# Mutating an antibody Fv against a hemerythrin-like domain

The target is a hemerythrin-like domain-containing protein from Alphaproteobacteria. Its site is a helical surface where aliphatic and aromatic side chains lie among acidic ones. All structures, and the effect of every mutation, are computed rather than measured.

Target sequence: MKWDESYATGVKEIDDQHKMLFETTEVYRDVLAEGDGKTSYPGFLEFLAAYVEIHFAVEEECMLAHKCPFAGKNKAEHKQFMVAVRNEETAFQELGFEIGRVLKLLDLIENWLDSHIRRIDVHLNDCVN

Starting Fv: VH: QVQLKQSDAELVKPGASVKISCKASGYTIGPYQDHWVKQKPEQGLDWIGYILPAFDLIKYNEKFKDKVTLTADKSSSTASMHLNSLTSEDSAVYFCKRQGYDFEYWGQGTTLTVSS VL: DILMTQSHKFMSTSVGDRVSITCKASQDISNNLAWYQQKPGRSPKVLIYSATNRYTGVPDRFTGSGSGTDFTLTISNVQSEDLTDYFCQQSSKKPYTFGVGTKLELK

The predicted pose of the binder on its target:
């Protein structure tokens, strides 16, 4: 999944952070394909969770500062995404690495990013101007 | 723009160990890889390995597995390569390269001379 | 290990010409090939990644083509600054390997 201009929000910091999220899942898919998924998965999850929290905080603050009408919906969707991440962290602690579950998580993350950015975040362009 | 600055040239005796460092001038976010490459005159380039600090992943070219140890310090944005048990065959220019999905930065190279 | 072969160590050309530098892999590497330029005493500079994609800031006169085992870097309208070393690298299978290089010289 690659970032393109259809995802642009018009806010450089947020656009750069979105690009990083797309890159993170792509790099991990490459690591999986090379057979290193199991040993690198804890680091991937930790990085993803930490970066997503930072990104969500930056984006939510931006929407509040510009009084965007969709700030509440954005925050609610962010909360739902974090629940999914925490559920996977728990599943990993209890069940360990399982390739089918990991591939489903990657699909979920990528589909969520595509849908969320296109439905909500791209409207930042209208809000910050 | 990120710039990679490598440590200065080294002149060392056979049997010694050396550390070559590679420091980024700016912050690099993401699952970047720090690669190391050896270049000898008229012998071309050898890929040594990489470290991916975000995922705690290190990969070595088997040719260098017993010669080289790669480390990274995320807080200082510095990658390091340790070479042990040096011989004249280790004399070369060593490059670090930081690579992400859409960027690639090279250090200036570090010349290592192992003199008997 | 995947052997990367550049059949010409040296190639002669003139400013304004078109030149093609070839690279052959010993097995299928799909599009996992990069082209580098290196000037004397300097670090390598990426020109092309994924066989055909020009890296940001690289002039349009540099074109990558090929897939599988046969790859070509084409330089149209050669400039004086292009008279230097070029090599390919595969990233399909570890260890990643390089061609020995082709030096482009003034005719």
């Amino acid at each position: 999944m690659k970032w393109d201009e259809s995802y642009a929000t018009g806010v450089k910091e947020i656009d750069d952070q979105h690009k990083m999220l797309f890159e993170t899942t792509e790099v991990y898919r490459d690591v999986l394909a090379e057979g290193d998924g199991k040993t690198s998965y804890p680091g991937f999850l930790e990085f993803l969770a930490a970066y997503v929290e930072i990104h969500f905080a930056v984006e939510e603050e931006c929407m509040l500062a510009h009084k965007c009408p969709f700030a509440g919906k954005n925050k609610a969707e962010h909360k739902q995404f974090m629940v999914a991440v925490r559920n996977e962290e728990t599943a990993f602690q209890e069940l360990g690495f399982e390739i089918g579950r990991v591939l489903k998580l990657l699909d979920l993350i990528e589909n969520w990013l595509d849908s969320h950015i296109r439905r909500i975040d791209v409207h930042l362009n209208d809000c910050v101007n | 723009q990120v710039q990679l600055k490598q440590s200065d040239a080294e002149l060392v005796k056979p049997g010694a160990s050396v550390k070559i460092s590679c420091k980024a001038s700016g912050y690099t976010i993401g699952p970047y890889q720090d690669h190391w490459v050896k270049q000898k005159p008229e012998q071309g380039l050898d890929w040594i390995g990489y470290i991916l600090p975000a995922f705690d992943l290190i990969k070595y070219n088997e040719k260098f597995k017993d010669k080289v140890t790669l480390t990274a310090d995320k807080s200082s944005s510095t990658a390091s390569m340790h070479l042990n048990s040096l011989t004249s065959e280790d004399s070369a220019v060593y490059f670090c390269k930081r690579q992400g999905y859409d960027f690639e930065y090279w250090g200036q190279g570090t010349t290592l001379t192992v003199s008997s | 290990d995947i052997l990367m072969t550049q059949s010409h160590k040296f190639m002669s050309t003139s400013v304004g010409d078109r030149v093609s530098i070839t690279c052959k892999a010993s097995q299928d590497i799909s599009n996992n090939l990069a082209w580098y330029q290196q000037k004397p005493g300097r670090s390598p500079k990426v020109l092309i990644y994924s066989a055909t994609n020009r890296y940001t800031g690289v002039p349009d006169r540099f074109t990558g083509s090929g897939s599988g085992t046969d790859f070509t870097l084409t330089i149209s309208n050669v400039q004086s600054e292009d008279l230097t070393d070029y090599f390919c690298q595969q990233s399909s299978k570890k260890p990643y390997t390089f061609g020995v290089g082709t030096k482009l010289e003034l005719k």

Residues are numbered sequentially along each chain, not by an antibody convention. Each candidate is built from, and compared with, the best design so far, called the working design.

## 1. Heavy-chain Ile29→Pro and Tyr101→Leu

Consider heavy-chain Ile29→Pro in CDR-H1 together with Tyr101→Leu in CDR-H3. Ile29 rests on target Met20 and Tyr51, while Tyr101 packs against and hydrogen-bonds to target Lys2 and Glu23. Relative to the starting Fv, predicted affinity is raised, and this candidate becomes the working design.

Pro29 only grazes Glu23, whereas Leu101 lies along Glu23, Glu26 and Val27. Heavy-chain Phe55 and Leu57 also pick up target Thr24 and Ser40, respectively. The loops may sit better on the helices, but neither mutation can be credited alone.

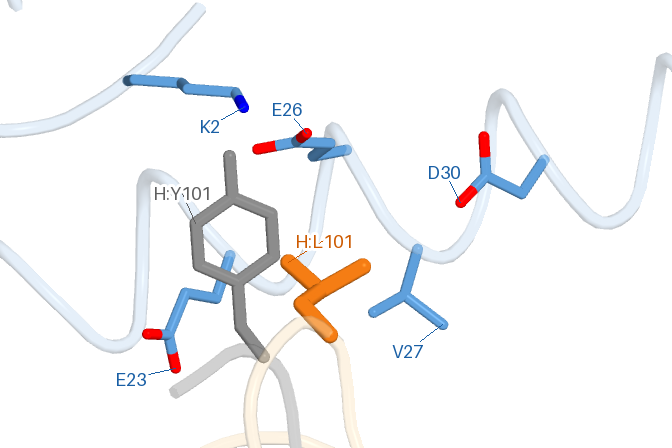
Heavy-chain Tyr101→Leu with target Lys2, Glu23, Glu26, Val27 and Asp30; the old side chain is gray, the new one orange and the target residues blue. Only one of the repeated predictions is pictured each time, with dashes for its possible hydrogen bonds; the text goes by what most predictions agree on, which may be fewer bonds.

## 2. Heavy-chain Gln33→Arg

Heavy-chain Gln33, in CDR-H1, has no stable contact with the target. The Gln33→Arg variant is predicted to engage the target more strongly and becomes the working design.

Arg33 forms a salt bridge with target Glu34. A long, positive side chain plausibly exploits an acidic patch that neutral glutamine leaves unused.

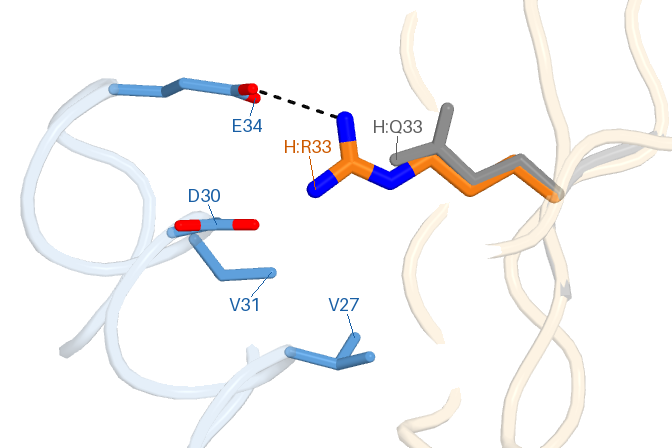
Heavy-chain Gln33→Arg with target Val27, Asp30, Val31 and Glu34.

## 3. Heavy-chain Pro31→Asn and Phe55→Met

Heavy-chain Pro31 lies against target Glu23, Thr24 and Val27. Phe55, in CDR-H2, nestles among target Thr24, Val27, Tyr28, Gly43, Phe44 and Phe47. Once Pro31→Asn and Phe55→Met are introduced, the Fv becomes a weaker predicted binder, and both are dropped.

Asn31 gains a hydrogen bond to Thr24, but Met55 retains only Val27, Tyr28 and Phe44. Methionine probably fills this hollow less well than a flat ring, although losing proline's rigidity may also contribute.

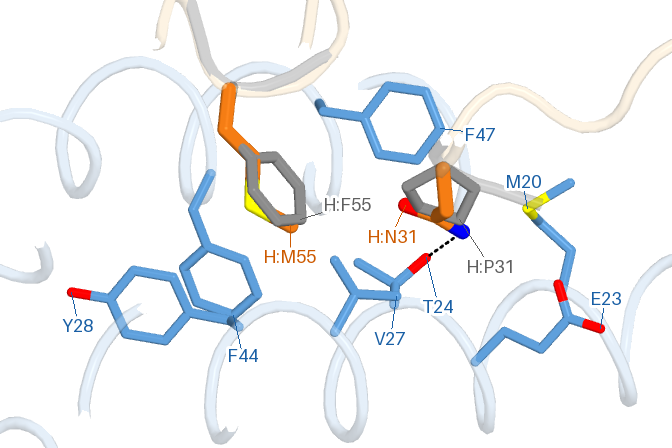
Heavy-chain Phe55→Met and Pro31→Asn with target Met20, Glu23, Thr24, Val27, Tyr28, Phe44 and Phe47.

## 4. Light-chain Tyr96→Gln

Light-chain Tyr96, in CDR-L3, just brushes target Glu34. Engineered into the working design, Tyr96→Gln leaves predicted binding about the same and is not adopted.

Gln96 makes no lasting contact, suggesting that the ring contributes little to the interface.

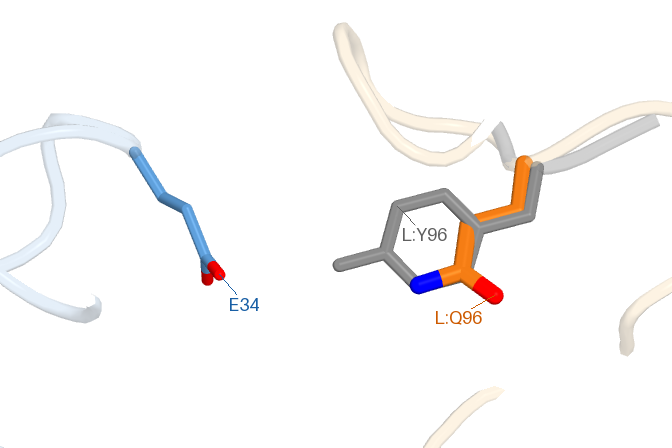
Light-chain Tyr96→Gln with target Glu34.

## 5. Heavy-chain Leu57→Phe

Consider heavy-chain Leu57→Phe, at a CDR-H2 position that contacts target Val31, Asp36 and Ser40. Predicted affinity is lowered, so leucine stays.

Phe57 exchanges Ser40 for Glu34, and heavy-chain Arg33 shifts its salt bridge from Glu34 to target Asp30. Heavy-chain Ala54 also loses target Phe47. The larger ring appears to disturb its neighbors' fit.

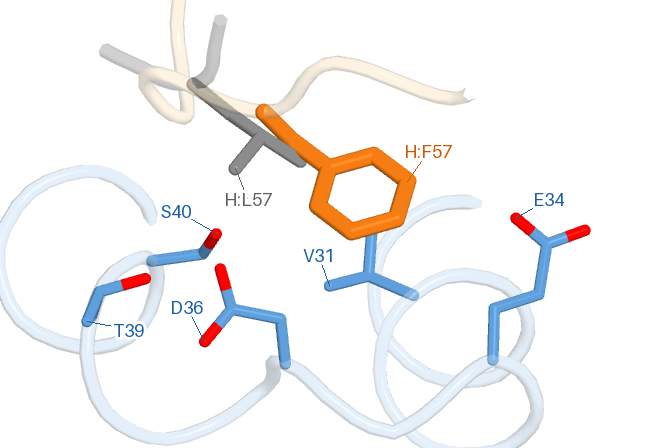
Heavy-chain Leu57→Phe with target Val31, Glu34, Asp36, Thr39 and Ser40.

## 6. Light-chain Tyr96→Glu

Light-chain Tyr96→Glu puts an acid in place of the ring that skims target Glu34. This variant is predicted to bind about as strongly as the working design, which is retained.

Glu96 has no steady contact and may lie too far away for repulsion to matter. Light-chain Lys94 loses its salt bridge to target Asp36 at no evident cost.

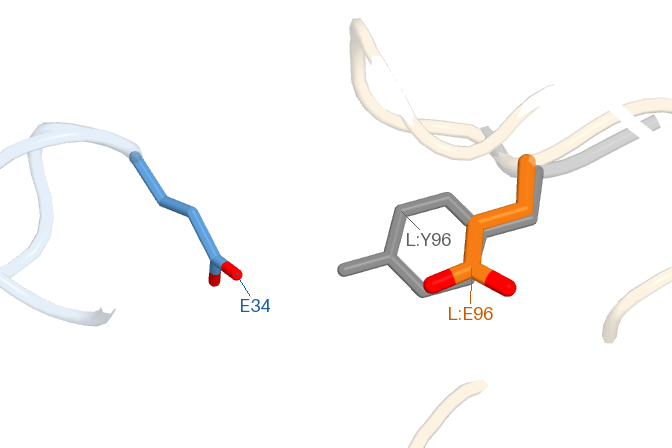
Light-chain Tyr96→Glu with target Glu34.

## 7. Heavy-chain Gly30→Ser and Tyr50→Pro

Heavy-chain Gly30 lightly touches target Met20 and Glu23, and Tyr50, in CDR-H2, hydrogen-bonds to target Glu34. With Gly30→Ser and Tyr50→Pro in place, predicted binding weakens, and neither is kept.

Ser30 hydrogen-bonds to Glu23, while Pro50 has no stable target contact. Losing the bond to Glu34 is a plausible cause, but either mutation could also strain the backbone.

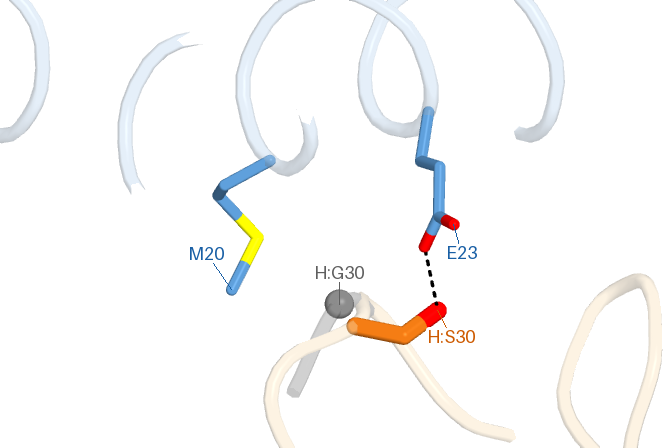
Heavy-chain Gly30→Ser with target Met20 and Glu23.

## 8. Light-chain Lys94→Arg

Light-chain Lys94, in CDR-L3, forms salt bridges with target Glu34 and Asp36. The Lys94→Arg mutation roughly preserves modelled binding, and lysine remains.

Arg94 makes the same bridges, so the two positive side chains appear interchangeable here.

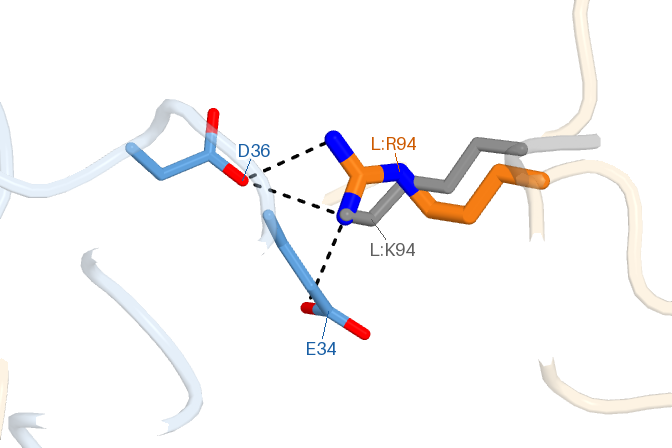
Light-chain Lys94→Arg with target Glu34 and Asp36.

## 9. Light-chain Tyr96→Asp

Consider light-chain Tyr96→Asp, which places a short acid where tyrosine grazes target Glu34. Predicted affinity is essentially unchanged, and the working design stands.

Asp96 makes no persistent contact. Light-chain Lys94 again loses its bridge to target Asp36, while heavy-chain Pro29 and Pro31 gain target Met20 and Phe47, respectively. Position 96 seems peripheral, tolerating an amide and both acids.

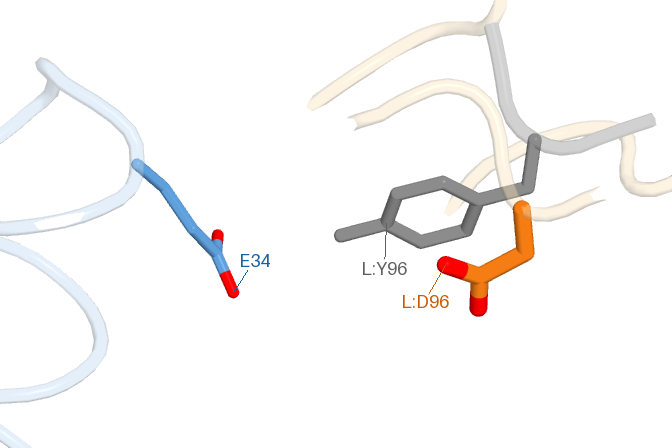
Light-chain Tyr96→Asp with target Glu34.

## 10. Heavy-chain Phe55→Leu and Leu101→Ile

Heavy-chain Phe55 occupies the hollow around target Tyr28 and Phe44, and Leu101 lies on target Glu23, Glu26 and Val27. The variant carrying Phe55→Leu and Leu101→Ile is predicted to bind far less strongly and is discarded.

Ile101 keeps leucine's partners, but Leu55 reaches only Tyr28 and Phe44. Heavy-chain Pro31 also loses target Thr24, and Ala54 loses Phe47. An underfilled hollow is the likelier explanation, though the mutations are not separated.

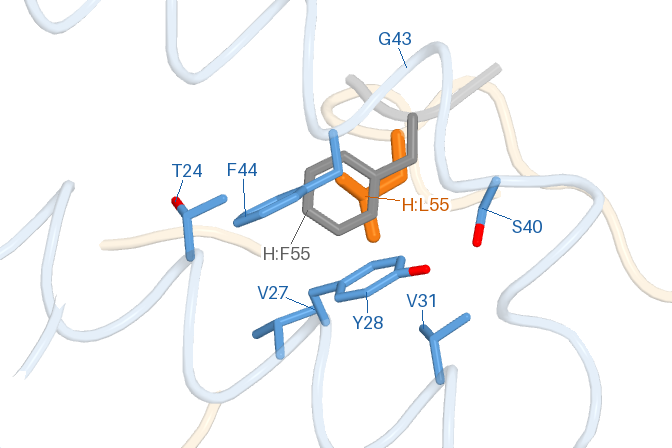
Heavy-chain Phe55→Leu with target Thr24, Val27, Tyr28, Val31, Ser40, Gly43 and Phe44.

## 11. Heavy-chain Tyr50→Glu and Leu57→Ile

Heavy-chain Tyr50 hydrogen-bonds to target Glu34, and Leu57 sits against target Val31, Asp36 and Ser40. Once Tyr50→Glu and Leu57→Ile are introduced, the Fv is expected to be a much weaker binder, and the pair is set aside.

Glu50 brings a negative charge close to Glu34, and Ile57 loses Asp36. Charge repulsion and the altered branching of the side chain could both contribute.

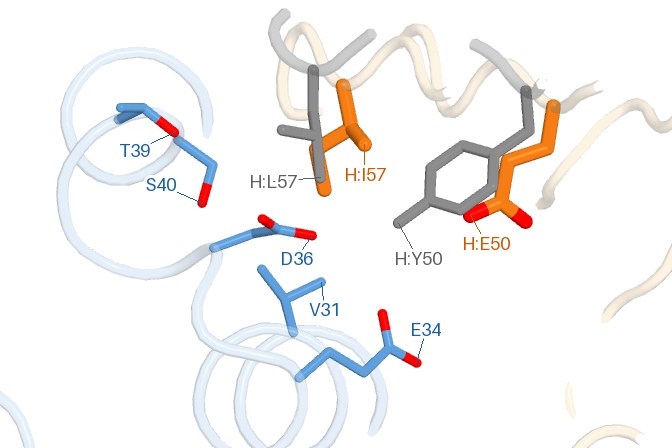
Heavy-chain Leu57→Ile and Tyr50→Glu with target Val31, Glu34, Asp36, Thr39 and Ser40.

## 12. Heavy-chain Pro29→Asn and light-chain Lys94→Ser

Heavy-chain Pro29 grazes target Glu23, while light-chain Lys94 pairs with target Glu34 and Asp36. Together, Pro29→Asn and Lys94→Ser leave predicted binding about level, and neither is carried forward.

Asn29 makes only glancing contact with target Asp16, Lys19, Met20 and Glu23, and Ser94 forms no steady contact. Unless Asn29 compensates, the lysine's salt bridges appear dispensable.

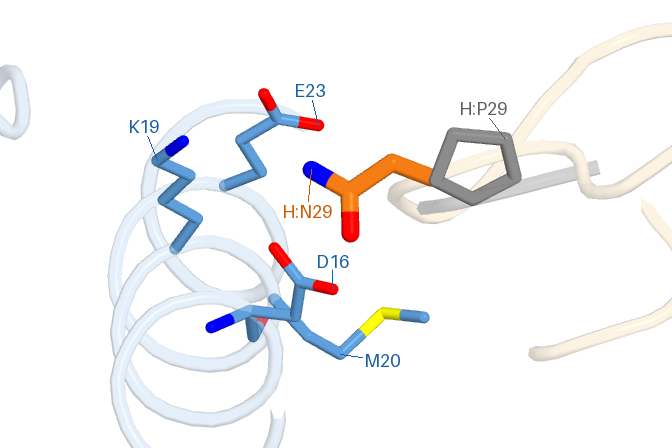
Heavy-chain Pro29→Asn with target Asp16, Lys19, Met20 and Glu23.

## 13. Heavy-chain Asp56→Tyr

Consider heavy-chain Asp56→Tyr, which replaces a CDR-H2 acid lying near the like charge of target Glu46. Predicted affinity is neither clearly raised nor lowered, so aspartate stays.

Tyr56 packs against target Gly43 and Glu46 and hydrogen-bonds to the latter. These contacts look favorable and do not explain the lack of gain.

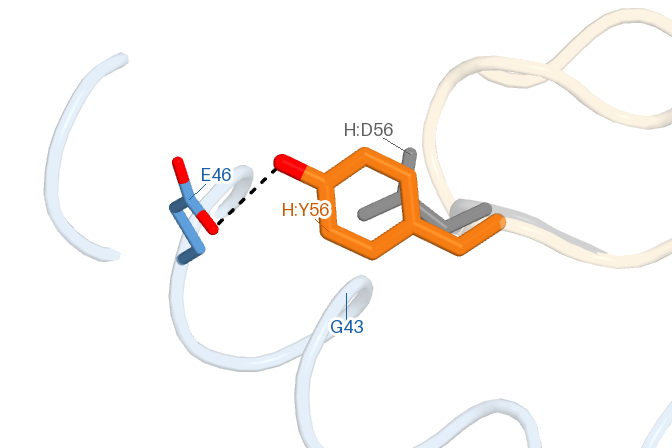
Heavy-chain Asp56→Tyr with target Gly43 and Glu46.

## 14. Heavy-chain Arg33→Ser and Ala54→Gly

Heavy-chain Arg33 pairs with target Glu34, and Ala54, in CDR-H2, rests on target Phe47. The variant with Arg33→Ser and Ala54→Gly is predicted to engage the target far less strongly and is not kept.

Its position on the target is too uncertain to assign contacts. Losing arginine's charge probably matters, given candidate 2, but glycine also removes a methyl group and may loosen the loop.

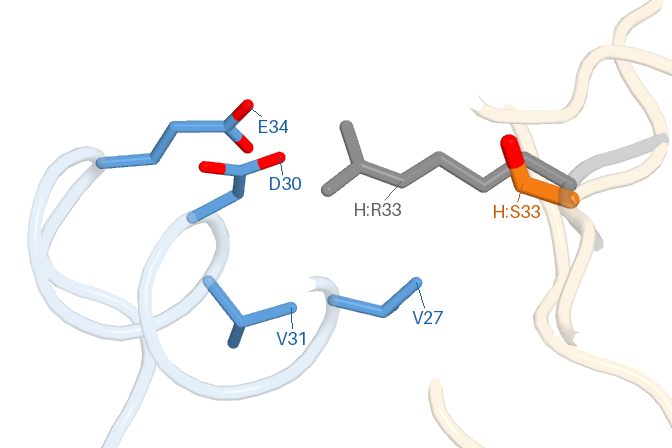
Heavy-chain Arg33→Ser, laid onto the working design's pose, with target Val27, Asp30, Val31 and Glu34.

## 15. Heavy-chain Leu52→Phe

Heavy-chain Leu52, in CDR-H2, makes only slight contact with target Val27 and Val31. Once Leu52→Phe is introduced, modelled binding becomes far weaker, and leucine is retained.

Phe52 packs against both valines, but heavy-chain Phe55 loses target Thr24 and Phe47, and Leu57 loses Val31. The added bulk seems to prop the loop away from more valuable contacts.

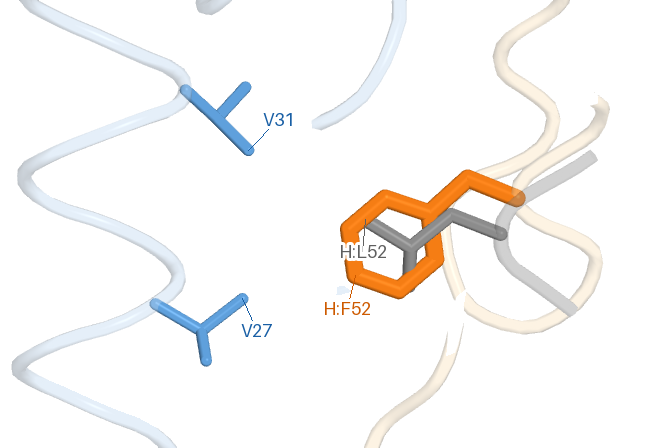
Heavy-chain Leu52→Phe with target Val27 and Val31.

## 16. Heavy-chain Phe55→Ala and light-chain Lys94→Asn

Heavy-chain Phe55 fills the target's aromatic hollow, and light-chain Lys94 bridges target Glu34 and Asp36. Engineered into the working design, Phe55→Ala and Lys94→Asn greatly loosen predicted binding and are dropped.

No reliable binding arrangement emerges. Since candidate 12 tolerates losing Lys94, removal of the Phe55 ring is the more probable cause.

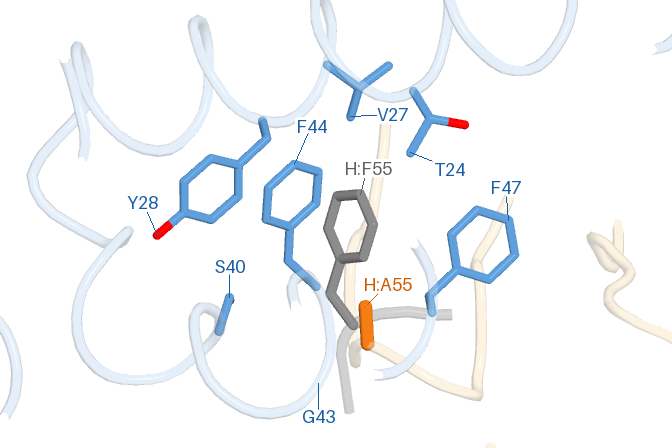
Heavy-chain Phe55→Ala with target Thr24, Val27, Tyr28, Ser40, Gly43, Phe44 and Phe47.

## The final design and the target's preferences

The best design is candidate 2, carrying heavy-chain Ile29→Pro, Gln33→Arg and Tyr101→Leu. It is predicted to bind far better than the starting Fv, with a confidently modelled interface.

Final Fv: VH: QVQLKQSDAELVKPGASVKISCKASGYTPGPYRDHWVKQKPEQGLDWIGYILPAFDLIKYNEKFKDKVTLTADKSSSTASMHLNSLTSEDSAVYFCKRQGLDFEYWGQGTTLTVSS VL: DILMTQSHKFMSTSVGDRVSITCKASQDISNNLAWYQQKPGRSPKVLIYSATNRYTGVPDRFTGSGSGTDFTLTISNVQSEDLTDYFCQQSSKKPYTFGVGTKLELK

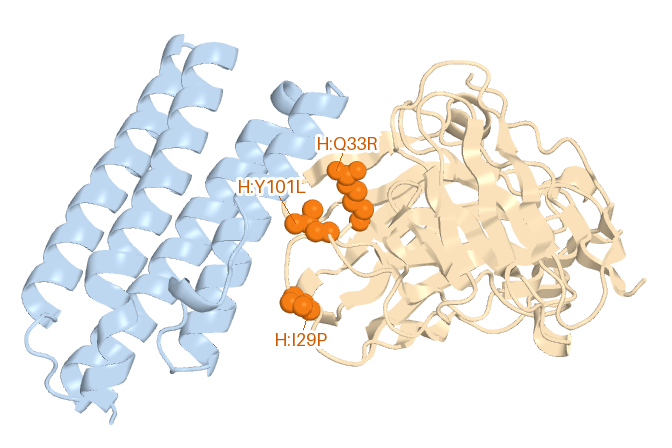
The final complex, with the target pale blue, the binder pale orange and the side chains that differ from the start as orange spheres.

The predictions favor an interface carried by the heavy chain. Phenylalanine at position 55 fills the hollow around target Tyr28, Phe44 and Phe47; every candidate replacing it fares worse, though each carries a second mutation. Leucines suit positions 52 and 57 beside target Val31, while Pro31, Ala54 and Leu101 complete the packing around target Val27 and Phe47. Target Glu34 favors a positive side chain at heavy-chain position 33 and probably a hydrogen-bond donor such as Tyr50, and heavy-chain Lys59 pairs with target Asp36.

Heavy-chain positions 29 and 56 and light-chain positions 94 and 96 appear permissive. The predictions argue against bulky rings at heavy-chain positions 52 and 57 and, less conclusively, against a smaller side chain at 55 or an acid at 50. New contacts are a poor trade when they displace the packing of CDR-H2.